The target is bacterial 6-carboxy-5,6,7,8-tetrahydropterin synthase: MFQAKVVDSFSAAHRLRGYQGDCERLHGHNYRVEVTVKSHTLDGTGIVMDFRDLKTLLKKTLDELDHRYLNDLPWFQEQNPSAEHIARAIFEHLSPSIPSPVTLKEVVVWENEACCVSYSHQEETA

The starting nanobody, numbered sequentially along its chain: QVQLVESGGGSVQAGGSLRLSCAASGRTSGILLMAWFRQAPGKERENVAVIMIKRGDTYYAESVKGRFTISRDNAKNTVYLQMNSLKPEDTAVYYCAALVKSGDDHYGGDFEQYWGQGTQVTVSS

The two are predicted to dock like this:
Amino acid sequence: MFQAKVVDSFSAAHRLRGYQGDCERLHGHNYRVEVTVKSHTLDGTGIVMDFRDLKTLLKKTLDELDHRYLNDLPWFQEQNPSAEHIARAIFEHLSPSIPSPVTLKEVVVWENEACCVSYSHQEETA
Amino acid sequence: QVQLVESGGGSVQAGGSLRLSCAASGRTSGILLMAWFRQAPGKERENVAVIMIKRGDTYYAESVKGRFTISRDNAKNTVYLQMNSLKPEDTAVYYCAALVKSGDDHYGGDFEQYWGQGTQVTVSS
Repeated sequence: MFQAKVVDSFSAAHRLRGYQGDCERLHGHNYRVEVTVKSHTLDGTGIVMDFRDLKTLLKKTLDELDHRYLNDLPWFQEQNPSAEHIARAIFEHLSPSIPSPVTLKEVVVWENEACCVSYSHQEETA
Repeated sequence: QVQLVESGGGSVQAGGSLRLSCAASGRTSGILLMAWFRQAPGKERENVAVIMIKRGDTYYAESVKGRFTISRDNAKNTVYLQMNSLKPEDTAVYYCAALVKSGDDHYGGDFEQYWGQGTQVTVSS
């Protein structure tokens, strides 16, 4: 099993109503995003996938979030834009773009240098 | 550090209009967004409107949609809240807020929240 990872970032704001019983507050973060793909096989050039291609796919996905107020995006109409939901949403929006036989393994979202959340699917046997 | 100064508050009859201003000064290059909040007597402070400085996107509380408009002066670090069709329940102290990048250029940097002193808006029936 081979794995490849790329990293990118975006800045965004969100609101978490009712958190700790406090008044509404706005939160903003420079999110760091790590994306890991995997494959049992290498392509004809001996790699999992071109890093430039993977970075381009990730950047396209993150551009929908960057410098946005997340609560009003279609991605978060049914759920608060917590780090957990952001990680899952990035995974679900990015995964269809990953070319076979490569699959998306994991998305990690860092809110700061100390705290992150990860999301991955458990693979199912056909 | 960022300082925010509100102006334009006052008294108006129901159905009237007011325009609030918020001037930002200091380290303004790191501002992600500016926003208006309000606090009515006996109630918690609530977000009224947000403008994302880079993209210009705007967002509103449901209670003010269609009546209030947030905008910015591109030549200045000033945002406005145009309040039309004012109702007695809009009576509150209105606060300007900003989220500003707090420092270094590494991943996971935080944003600090800055507040103005507030300006009173009173809507009489």

All structures and binding outcomes here come from computation, not from experiment.

What happens with H106->S and Y107->K in the binder's CDR3, where H106 hydrogen-bonds to target E113 and Y107 rests against target S9 and R32? The calculation sees little difference, so the starting design remains the working design. S106 makes no lasting contact and K107 only grazes E113, suggesting that neither original side chain is essential.

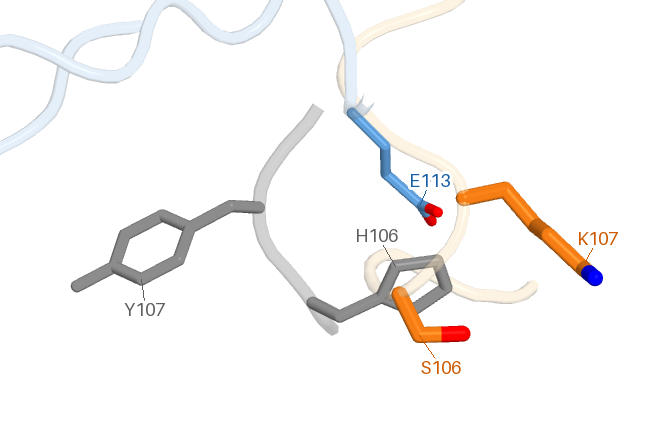
H106->S and Y107->K near target E113, with the old binder overlaid on the new pose, old side chains gray, new ones orange and target residues blue. These views use one predicted model apiece and draw its polar contacts as dashes; a bond that most other predictions lack is treated as absent in the text.

How does L33->I in CDR1 fare with Y107->V, given that L33 touches target L26 and Y107 meets S9 and R32? This mutant is expected to be a weaker binder and is dropped. I33 adds target A13 and V107 lies against R32, W110 and N112, but binder G109 loses its backbone hydrogen bond to target N30. That bond may matter more than the added packing.

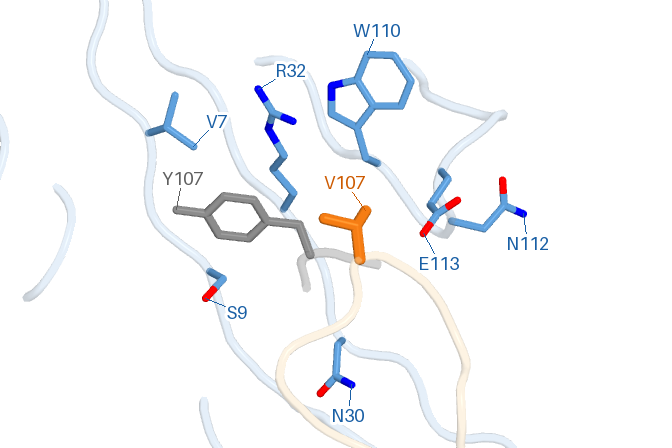
Y107->V beside target S9, N30, R32, W110 and N112.

Binder L32 nestles against target A12, A13 and H67, Y59 in CDR2 against Y69 and D72, and Y107 against S9 and R32. What follows from L32->K, Y59->R and Y107->F? The calculation strongly disfavors them. F107 still reaches R32, but K32 only brushes H67 and R59 finds no partner. Trading two well-packed side chains for flexible, charged ones is a plausible cause.

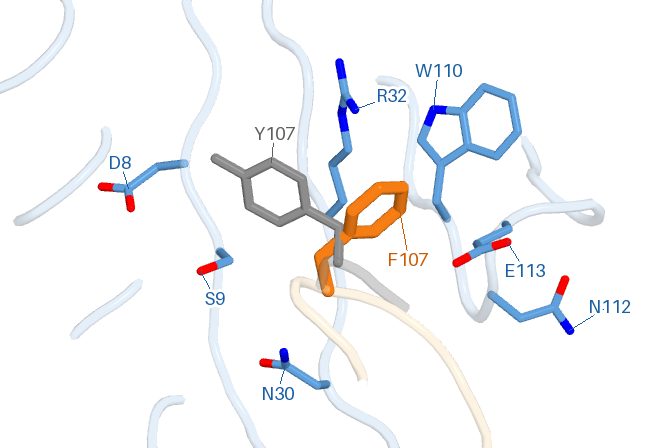
Y107->F beside target S9, R32 and E113.

What about Y107->T, G108->P and Q113->L in CDR3? Binder Y107 touches target S9 and R32, G108 bonds to the N30 backbone, and Q113 skims L26. The combination is expected to help and becomes the working design. T107 makes a backbone hydrogen bond to N30, P108 sits against target R32, W110 and N112, and binder G109 gains a backbone bond to target E111; L113 has no stable contact. Proline may stiffen the loop against these strands, though its contribution is not isolated.

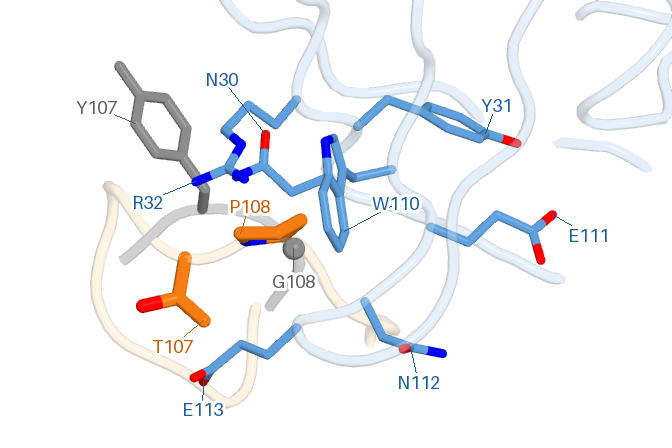
Y107->T and G108->P beside target N30, R32, W110, E111 and N112.

Binder R55 bonds to the backbone of target D63 and D66 and lies against H67 and the like-charged R68, while L99 touches L26 and D105 grazes N30. Do R55->L, L99->H and D105->A matter? The prediction hardly moves, and the working design stands. L55 keeps only R68, but H99 bonds to the target's G28 backbone and the A105 backbone bonds to S9 and N30. Gains and losses may cancel.

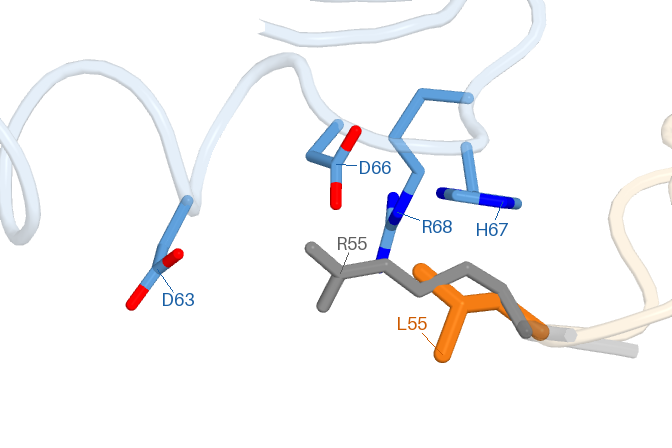
R55->L beside target D63, D66, H67 and R68.

What comes of L32->H and D57->T, when binder L32 fits against target S11, A12, A13 and H67, and D57 forms a salt bridge with R68? The mutant is expected to bind about as well and is not adopted. H32 retains S11 and H67, while T57 loses touch with the target. The salt bridge seems dispensable here, and histidine may fill enough of leucine's space.

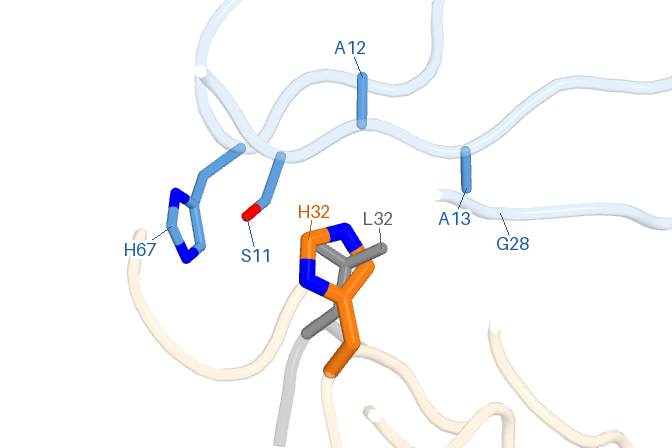
L32->H beside target S11, A12, A13 and H67.

Binder M52 spans target H67, R68 and Y69, D105 brushes N30, and G109 bonds to the backbones of N30 and E111. How do M52->L, D105->G and G109->D fare? A much weaker binder is expected, so nothing carries forward. L52 loses Y69, G105 makes only glancing contact, and D109 loses the E111 bond while approaching negatively charged target E113. Poorer packing and charge repulsion could both contribute.

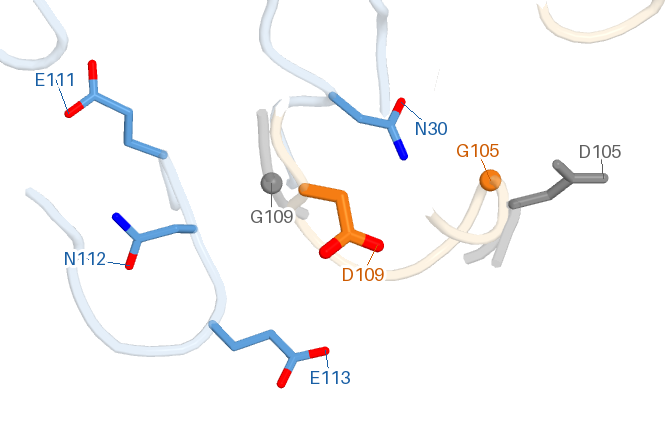
D105->G and G109->D near target N30, E111 and E113.

What if L32->E, L33->I and D57->S come together, where binder L32 covers target S11 to A13 and H67, L33 touches L26, and D57 pairs with R68? The calculation disfavors this mutant. E32 keeps just a hydrogen bond to H67, I33 trades L26 for A13, and S57 hardly engages. Since the salt bridge was lost earlier without evident cost, the two leucine replacements are the likelier culprits.

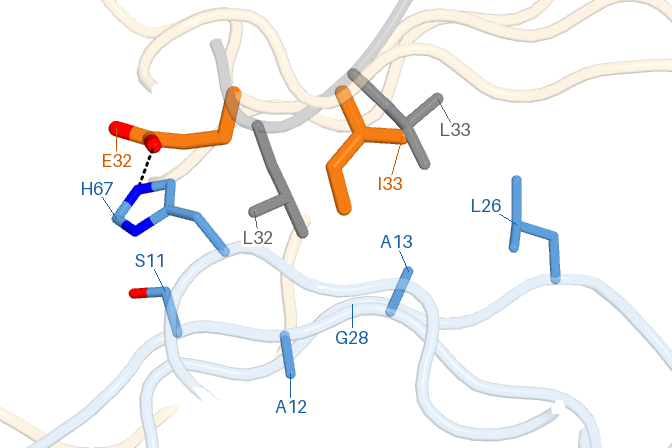
L32->E and L33->I beside target S11, A12, A13, L26 and H67.

With binder L33 against target L26 and G109 bonded to N30 and E111, what do L33->N and G109->D do? They are expected to hurt and are set aside. D109 keeps both backbone bonds this time, but N33 only grazes A13 and L26, and binder N47 loses a hydrogen bond to target R15. Polar asparagine is probably a poor partner for the target's leucine.

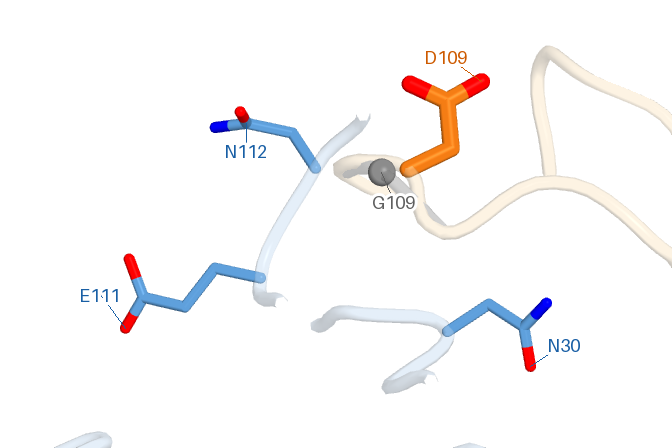
G109->D beside target N30, E111 and N112.

Binder L32 contacts target S11 to A13 and H67, V50 skims R15 and L26, and M52 covers H67 to Y69. Where do L32->I, V50->E and M52->L lead? The result is expected to be a weaker binder, leaving the working design unchanged. E50 gains a hydrogen bond to Y69, but I32 keeps only H67, which L52 loses. Shape seems to matter, since these substitutes are just as nonpolar yet cover less.

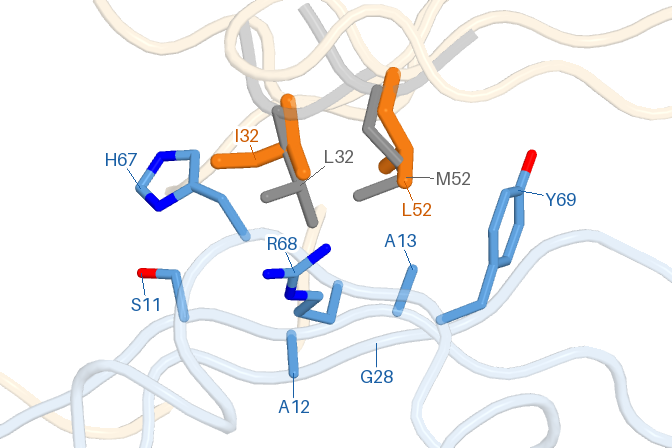
L32->I and M52->L beside target S11 to A13 and H67 to Y69.

How do K101->N and D110->E play out in CDR3, where K101 leans on target N30 and D110 hydrogen-bonds to H29? The calculation favors the pair, which joins the working design. N101 makes no lasting contact, while E110 lies along H29 and bonds to target H27. Glutamate's extra reach may explain the gain, though removing the lysine could also count.

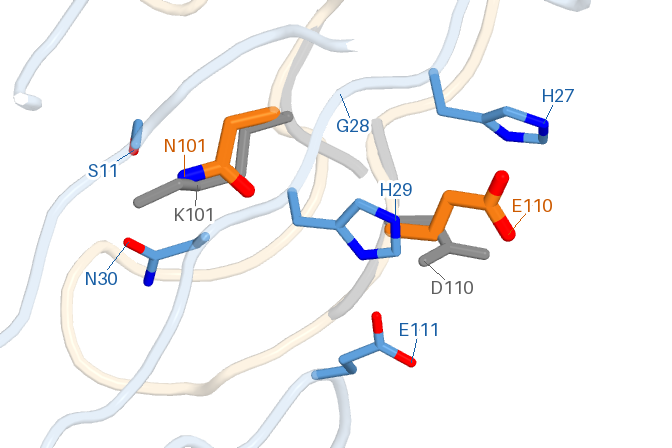
K101->N and D110->E near target H27, H29 and N30.

Binder P108 rests on target R32, W110, N112 and E113, G109 bonds to N30 and E111, and E110 engages H27 and H29. What is the effect of P108->I, G109->A and E110->Y? They are expected to hurt and are discarded. I108 keeps only N112 and E113, A109 loses its backbone bonds, and Y110 disengages. Binder residues 105 and 107 also release N30, suggesting that the loop no longer sits closely along the strand.

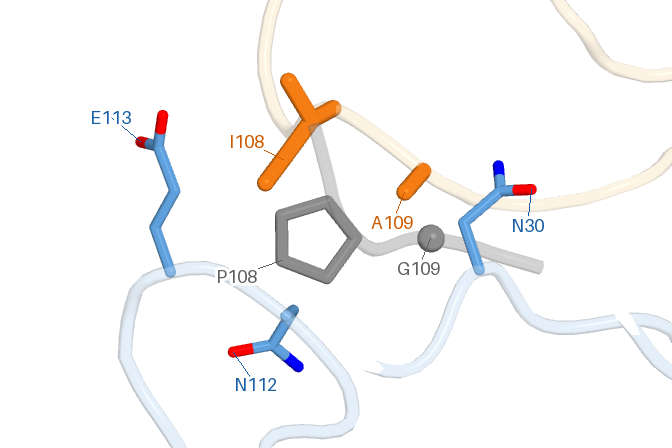
P108->I and G109->A near target N30, N112 and E113, with the old binder overlaid on the new pose.

What about G30->A in CDR1 with N101->L and D105->Y, given that of these binder residues only D105 holds the target, through a backbone bond to N30? This mutant is expected to be a stronger binder and becomes the working design. A30 stays clear, L101 grazes N30, and Y105 keeps the bond. Elsewhere, binder K54 gains a salt bridge to target D66, while E110 loses its bond to H27. The replacements' own contacts do not explain the gain.

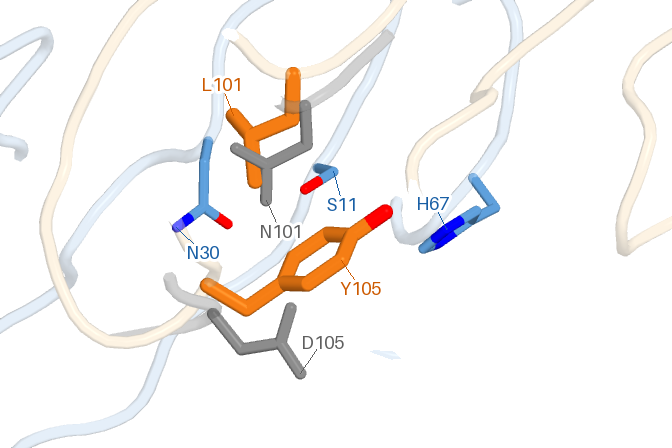
N101->L and D105->Y near target S11, N30 and H67.

Binder L32 lies against target S11 to A13 and H67, G109 bonds to N30 and E111, and F111 covers S11 and G28 to N30. How are L32->S, G109->Y and F111->Y judged? The calculation disfavors them by a wide margin. Y111 preserves its contacts and adds a hydrogen bond to S11, but S32 merely brushes H67, Y109 loses E111, and binder K54 loses its salt bridge. Serine is probably too small for its site, and tyrosine may be too bulky at 109.

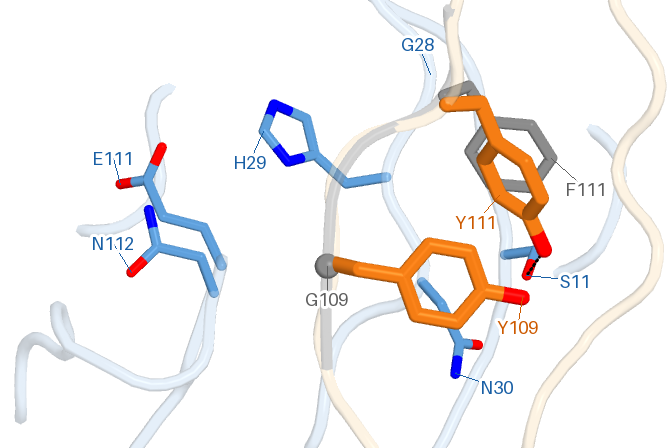
G109->Y and F111->Y beside target S11, G28 to N30 and E111.

What do V50->P and P108->R bring, when binder V50 skims target L26 and P108 contacts R32, W110, N112 and E113? A far weaker binder is expected, and the working design stays. P50 still skims L26. R108 forms a salt bridge with E113 but abandons the other partners, and binder Y105 and T107 lose their bonds to target N30. The charge pair apparently cannot replace the loop's close fit, though proline at 50 may also disturb the binder's strand.

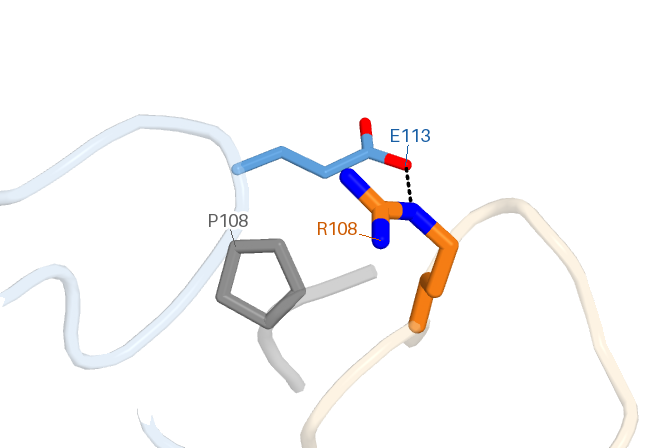
P108->R beside target E113, with the old binder overlaid on the new pose.

The best design overall carries G30->A, K101->L, D105->Y, Y107->T, G108->P, D110->E and Q113->L. It has a confidently modelled interface and is expected to be a much stronger binder than the start: QVQLVESGGGSVQAGGSLRLSCAASGRTSAILLMAWFRQAPGKERENVAVIMIKRGDTYYAESVKGRFTISRDNAKNTVYLQMNSLKPEDTAVYYCAALVLSGDYHTPGEFELYWGQGTQVTVSS

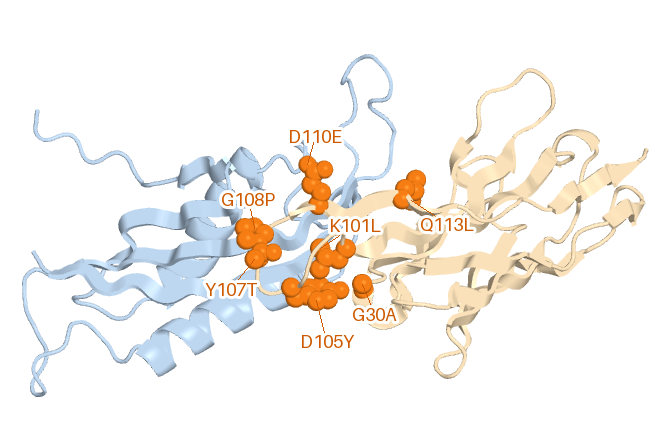
The final complex, with the target pale blue, the binder pale orange and side chains that differ from the start as orange spheres.

Against this target, the predictions favor a CDR3 lying close along the strands, with backbone hydrogen bonds from binder positions 105, 107 and 109 to target N30, from 109 to E111, and from 111 to G28. That arrangement goes with compact proline at 108, glycine at 109, glutamate at 110 beside target H29, and an aromatic ring at 111.

They also favor well-fitted nonpolar side chains: binder L32 against target S11 to A13 and H67, L33 against L26, and M52 with Y59 around Y69. Histidine appears tolerable at 32, and the salt bridge from binder D57 looks optional. Avoid charged or very small residues at 32, swapping L33 or M52 even for similar residues, any side chain at 109, and salt bridges gained at the cost of backbone pairing. Because every mutant combines replacements, these preferences remain inferences about individual positions.